Client: The target is Protein rof from an unclassified Pseudomonas: MNDSYQPIACDLYDYLEIACLHHYQLRIELTDGSELEAEAVNTAITANKEEFFVVRGTGGEQRLRMDRLLAITPLDAGASFGRVLLGNARC

The starting nanobody, numbered sequentially along its chain, is: QVQLQESGGGLVQPGGSLRLSCAASGSVFSVSSVGWYRQAPGKQREPVAISFLYGNTMYAEPVKGRFTISRDNAQNKVYLQMNSLKPEDTAVYYCWLRDRYTNRESWGQGTQVTVSS

Consultant: None of these binders has been made or tested, so every structure and binding effect is a prediction.

Client: Rate N56M with M58R: does the pair help, hurt or make no difference?

Consultant: It is predicted to help, and becomes the baseline. In the binder's CDR2, Met56 gives up asparagine's side-chain hydrogen bond to target Asp14, but keeps the backbone bond and extends its packing to Tyr15 and Ile18. Arg58 trades methionine's contact with target Leu21 for Ile18 and a hydrogen bond to Ser80. Wider coverage of the target's helix may explain the gain, though neither mutation can take the credit alone.

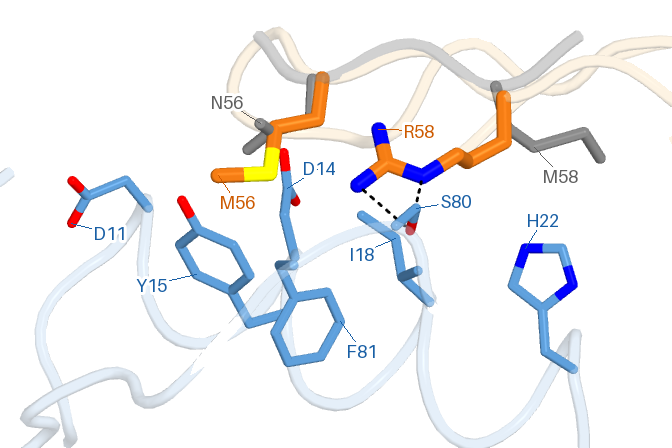
N56M and M58R near target Asp14, Tyr15, Ile18 and Ser80, with old side chains gray, new ones orange and target residues blue. Here and below, any dashes link polar atoms that lie close in one sampled model; a bond that most other predictions lack is treated as absent in the text.

Client: How would you characterise the impact of F52M with M56E on the bound state?

Consultant: The modelled bound state is greatly destabilised, with no reliable placement of the binder. Its Phe52 normally covers target Asp14, Glu17, Ile18 and Leu21. Methionine lacks that flat ring, while Glu56 would bring negative charge beside target Asp14. Either could be responsible.

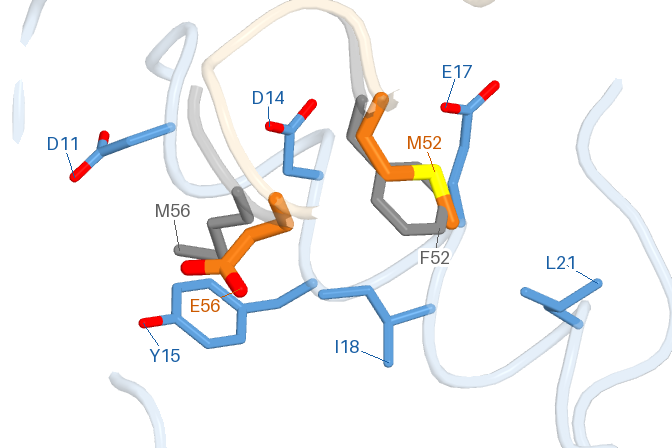
F52M and M56E with target Asp14, Tyr15, Glu17, Ile18 and Leu21.

Client: What happens to binding when the binder carries Y54R and N103G?

Consultant: Binding probably deteriorates sharply. In the baseline, Tyr54 of CDR2 lies against target Cys10, Asp11, Tyr13 and Asp14, while Asn103 of CDR3 hydrogen-bonds to the backbone of target Thr43. Glycine has no side chain to make that bond, but without a dependable model of the complex I cannot divide the blame.

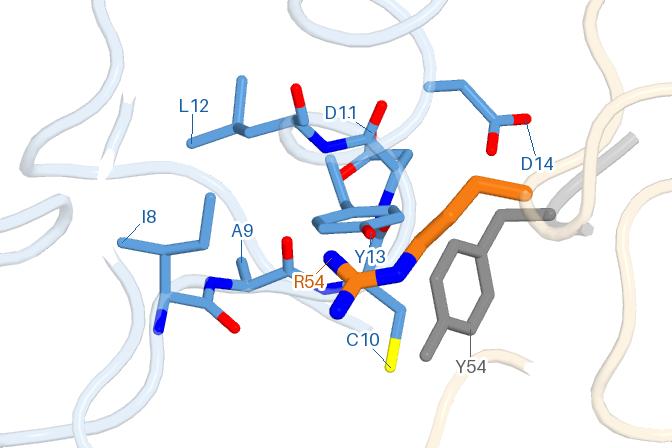
Y54R laid onto the earlier design's pose, near target Cys10, Asp11, Tyr13 and Asp14.

Client: What happens to binding in the Y54L variant?

Consultant: It likely goes down a long way, and again no convincing complex emerges. A branched leucine may sit poorly against the partly acidic end of the helix where the tyrosine rests. That does not establish that the ring itself is needed.

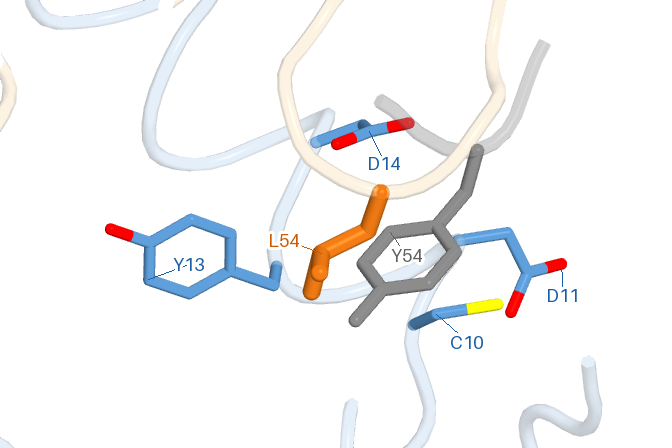
Y54L beside target Cys10, Asp11, Tyr13 and Asp14.

Client: Does I50R with Y54W give the target a stronger partner than the baseline?

Consultant: No, a far weaker one is predicted, with no settled binding position. The binder's Ile50, in CDR2, only grazes target Leu21. Arginine would put a long, charged group by that hydrophobic residue, while tryptophan adds bulk at 54. This round cannot separate their effects.

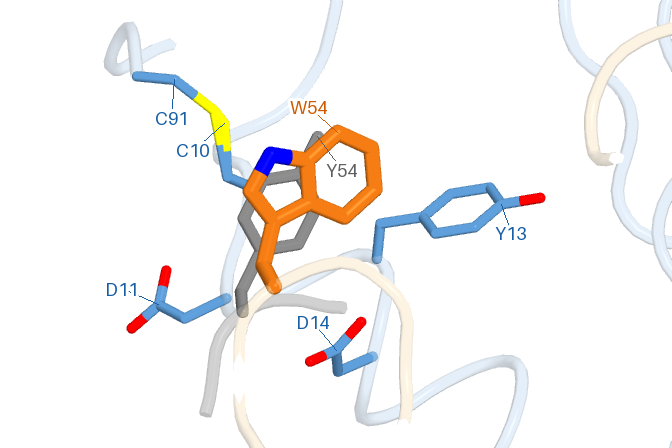
Y54W near target Cys10, Asp11, Tyr13 and Asp14.

Client: Compared with the baseline, does the N103Y version have improved binding?

Consultant: No, predicted binding has declined. The binder's Tyr103 hydrogen-bonds to target Tyr13 and Glu51 and packs along the strand from Thr43 to Ile45, but loses asparagine's bond to the Thr43 backbone. The contacts look richer, so they do not readily explain the decline.

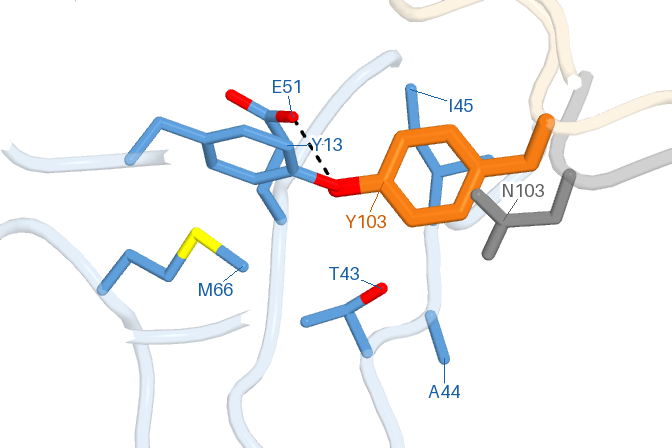
N103Y among target Tyr13, Thr43, Ala44, Ile45 and Glu51.

Client: Is S33N helpful, harmful or neutral?

Consultant: Harmful, by the prediction. Ser33 in the binder's CDR1 hydrogen-bonds to target Glu17, whereas Asn33 hardly reaches it. The binder's Arg98 picks up a salt bridge to Glu17, apparently too little compensation. Serine's short hydroxyl seems better placed for this carboxylate than the longer amide.

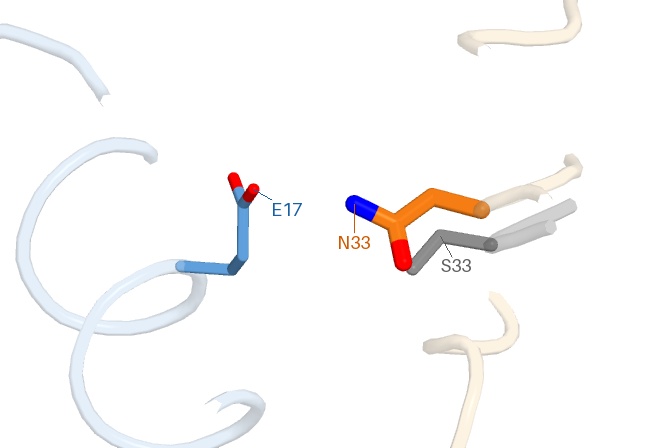
S33N next to target Glu17.

Client: What impact does S33H have on the bound state?

Consultant: It is destabilised in the model. The binder's His33 rests against target Tyr13 and Glu17 without making serine's hydrogen bond, and Arg98 again pairs with Glu17. Both replacements lose the same bond, which suggests it is worth more than extra packing here.

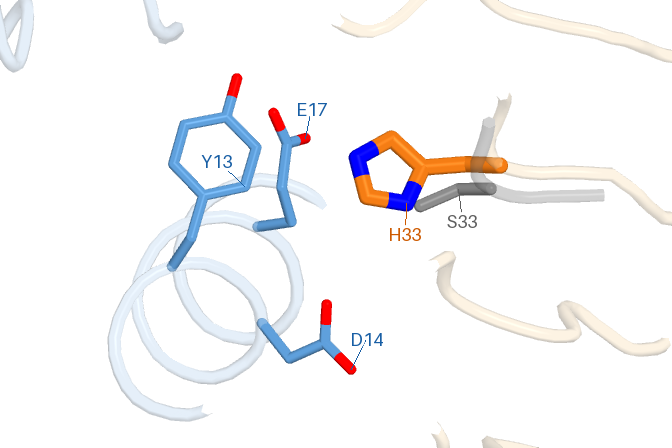
S33H with target Tyr13, Asp14 and Glu17.

Client: And if the binder carries Y101W?

Consultant: Binding probably improves, and this is the new baseline. Tyr101 in CDR3 only brushes target Ile45 and Lys49. Trp101 packs against Pro7 and Glu51 and makes a backbone hydrogen bond with Lys49. The larger ring appears to bridge a target loop and strand, putting a loosely engaged position to work.

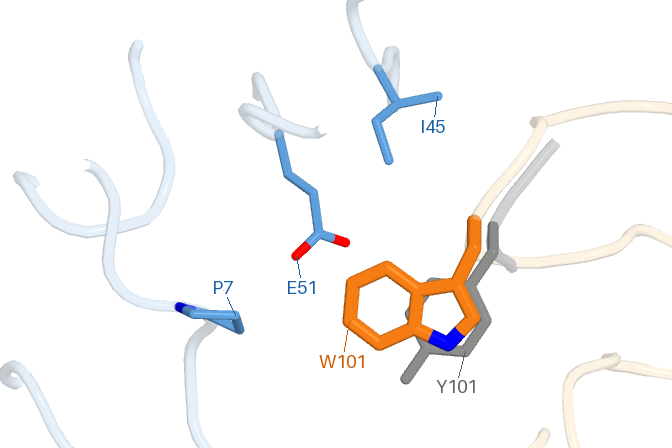
Y101W near target Pro7, Ile45 and Glu51.

Client: Which way does binding go in the R98M variant?

Consultant: It likely falls steeply. Arg98 in CDR3 hydrogen-bonds to target Asn42 and the backbone of Thr43. Methionine cannot donate those bonds and finds no lasting contact. The binder's Trp101 also loses Pro7 and its backbone bond to Lys49, so the arginine may help position the whole loop.

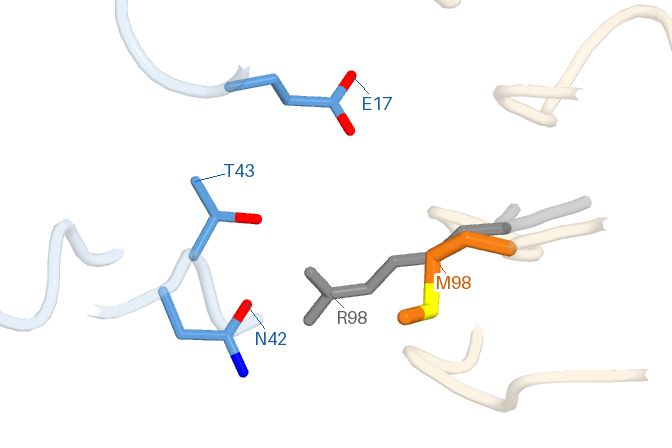
R98M with target Glu17, Asn42 and Thr43.

Client: Does R100V make a stronger partner for the target?

Consultant: No, the prediction is a much weaker one, with no trustworthy bound arrangement. Arg100 in CDR3 lies against target Tyr13 and forms a salt bridge with Glu51. Short, uncharged valine presumably supplies neither the reach nor the electrostatic attraction.

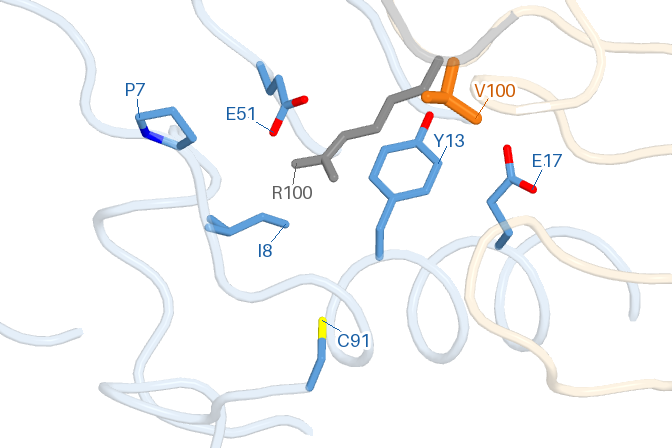
R100V near target Ile8, Tyr13 and Glu51.

Client: Has binding improved over the baseline with Y54W alone?

Consultant: No, computed binding has declined. The binder's Trp54 keeps the backbone bond to target Asp14 and adds a hydrogen bond to the Cys10 backbone, but no longer packs on Tyr13. The binder's Asn103 also loses a bond to the backbone of target Ile45. The bigger ring may shift the fit unfavorably.

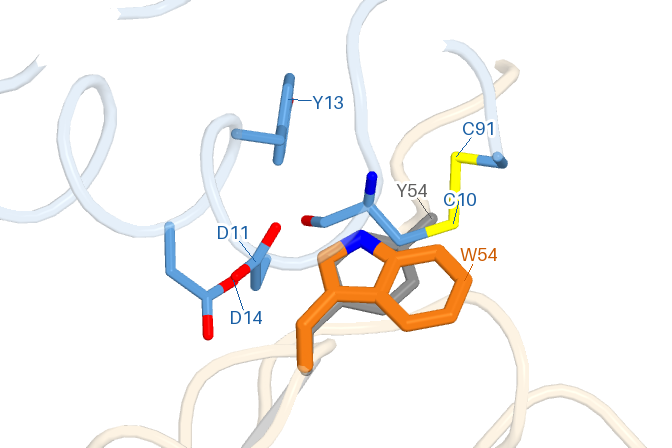
Y54W against target Cys10, Asp11, Tyr13 and Asp14.

Client: How do you rate Y54G?

Consultant: It is predicted to help, so it joins the baseline. The binder's Gly54 loses all the ring's packing but retains the backbone hydrogen bond to target Asp14, and neighbouring Leu53 now packs on target Cys10. Given the results with leucine and tryptophan, I infer that backbone fit matters more here than side-chain coverage. Glycine may let CDR2 settle more comfortably against the helix.

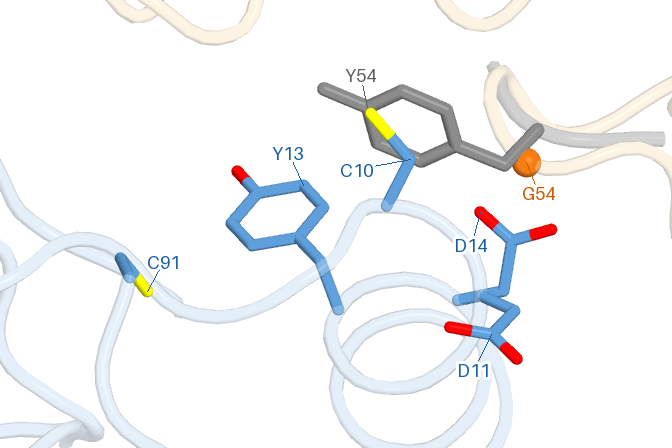
Y54G beside target Cys10, Asp11, Tyr13 and Asp14.

Client: How do W101Y and N103Q together affect the bound state?

Consultant: Its predicted stability is essentially unaltered, and the baseline stays. Returning to tyrosine at binder position 101 gives up target Pro7, Glu51 and the backbone bond to Lys49. Gln103 keeps asparagine's current packing on Ala44 and Ile45 and adds hydrogen bonds to Tyr13 and Thr43. A loss and a gain may be cancelling, but no round isolates the glutamine.

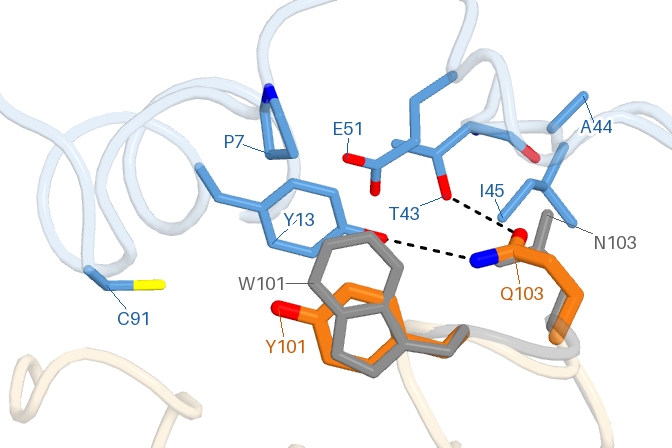
W101Y and N103Q with target Pro7, Tyr13, Thr43, Ile45 and Glu51.

Client: What becomes of binding when the binder carries R100M?

Consultant: It probably deteriorates severely, leaving no credible docked structure. The baseline's Arg100 hydrogen-bonds to the backbone of target Ile8, besides engaging Tyr13 and Glu51. Methionine has much of its length but no charge or side-chain donors. Taken with valine, this points to the guanidinium group as the important feature.

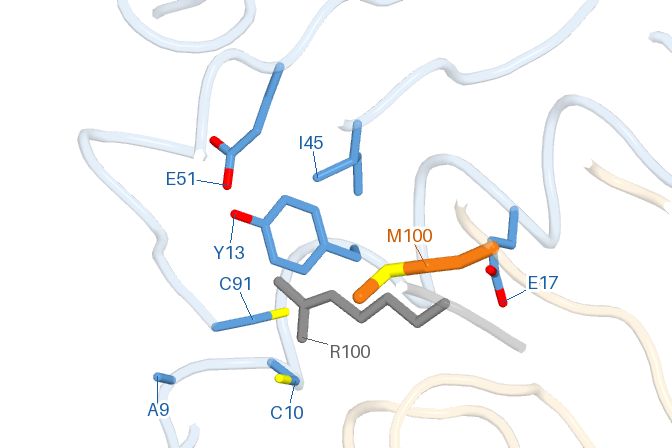
R100M near target Tyr13, Ile45 and Glu51.

Client: Where does binding go in the variant with L53F and N103D?

Consultant: It likely goes down. The binder's Phe53 still touches target Cys10 but loses leucine's backbone bond to Asp14. Asp103 keeps its packing on Ala44 and Ile45 and gains a bond to the Ile45 backbone. Elsewhere, binder Ile50 leaves Leu21 and Trp101 leaves Glu51. Those losses may outweigh the new bond, though either mutation could cause them.

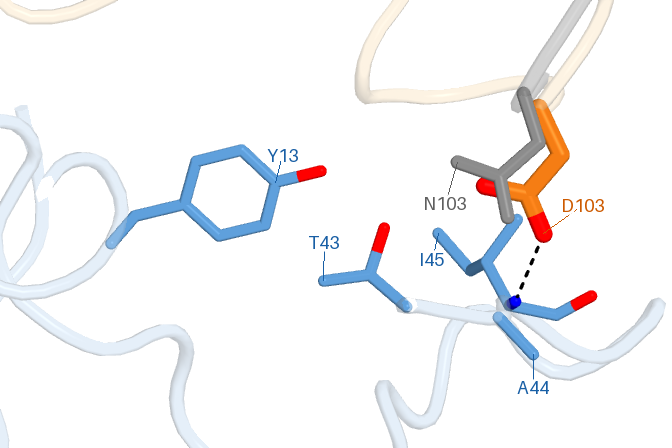
N103D with target Tyr13, Thr43, Ala44 and Ile45.

Client: Would I50L with L53Y give the target a stronger partner?

Consultant: No, a weaker one is expected. The binder's Leu50 preserves the contact with target Leu21, and Tyr53 keeps Cys10 and the backbone bond to Asp14 while adding Tyr13. The only contact lost is between binder Trp101 and target Glu51, so the cause is unclear.

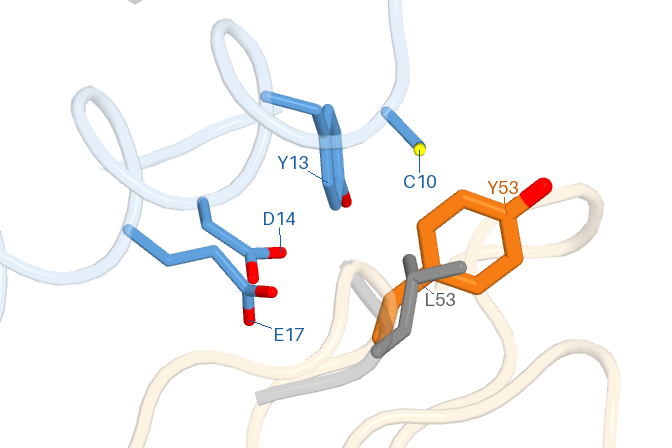
L53Y near target Cys10, Tyr13, Asp14 and Glu17.

Client: Is binding better than the baseline's in the R58H version?

Consultant: No, predicted binding is on a par, and arginine stays. The binder's His58 exchanges the packing on target Ile18 and the hydrogen bond to Ser80 for packing on Leu21. This position seems to tolerate different ways of meeting the target.

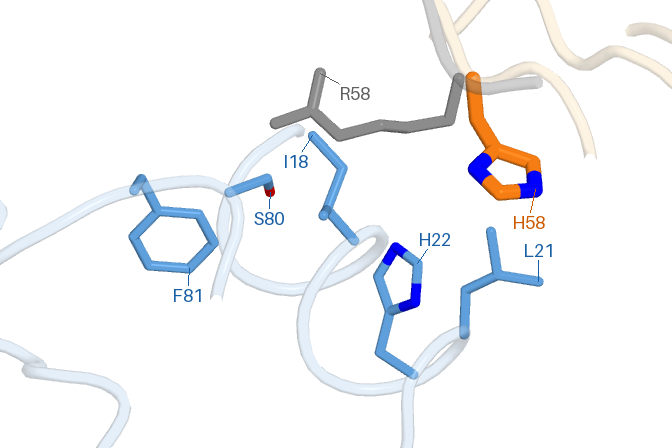
R58H among target Ile18, Leu21, His22 and Ser80.

Client: Do F52W and T102F help, hurt or leave things level?

Consultant: They are predicted to hurt badly. The binder's Trp52 adds target Leu21 to the contacts phenylalanine makes in this baseline, while Phe102 in CDR3, like threonine, only skims Ile45 and Lys49. However, binder Ser33 loses its bond to Glu17, Ile50 loses Leu21, and Arg98 swaps its bond to the Thr43 backbone for a salt bridge with Glu17. The larger ring at 52 may displace its neighbours, but T102F cannot be cleared.

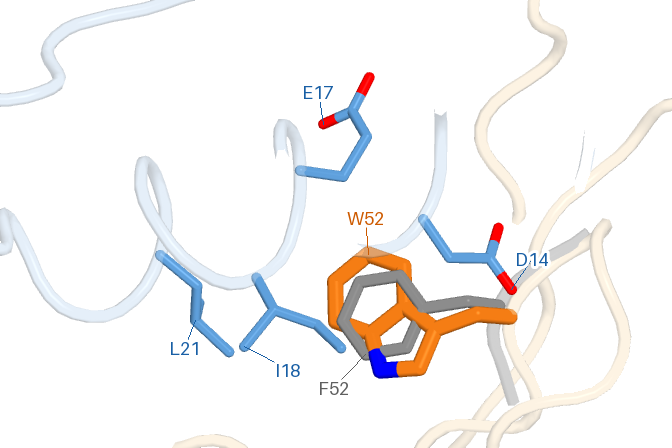
F52W against target Asp14, Glu17, Ile18 and Leu21.

Client: Which design comes out best overall?

Consultant: The one carrying Y54G, N56M, M58R and Y101W. It is predicted to bind far better than the starting nanobody, with a confidently modelled interface. Its sequence is: QVQLQESGGGLVQPGGSLRLSCAASGSVFSVSSVGWYRQAPGKQREPVAISFLGGMTRYAEPVKGRFTISRDNAQNKVYLQMNSLKPEDTAVYYCWLRDRWTNRESWGQGTQVTVSS

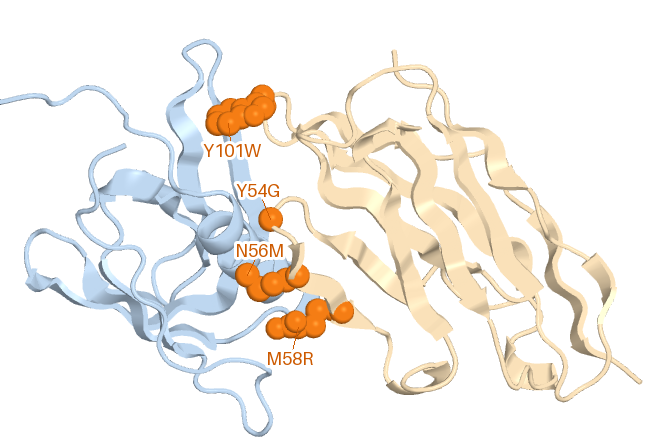
The whole final complex, with the target pale blue, the binder pale orange and side chains that differ from the start shown as orange spheres.

Client: So what does this target want from a binder?

Consultant: The predictions favor gripping its helix and the nearby strands together. On the helix, target Asp14 takes backbone hydrogen bonds from binder residues 53 to 56, with glycine the best residue tried at 54. Target Glu17 suits the small hydroxyl of Ser33. Leu53, Phe52 and Met56 cover the helix from Cys10 to Ile18, while Ile50 and framework Pro47 meet Leu21. Position 58 accepts arginine or histidine.

Toward the strands, the predictions favor two binder arginines: Arg98 for target Asn42 and Thr43, and Arg100 for Ile8, Tyr13 and Glu51. Trp101 adds a broad ring against Pro7 and Glu51, and position 103 does best with an amide, in the designs tried.

They argue against hydrophobic replacements for either CDR3 arginine, larger residues at 33, and leucine or tryptophan at 54. Changes at 52, aromatics at 53, arginine at 50 or 54 and glutamate at 56 also fare poorly, though only in paired mutations. Extra contacts often fail to pay, especially when existing hydrogen bonds are lost in exchange.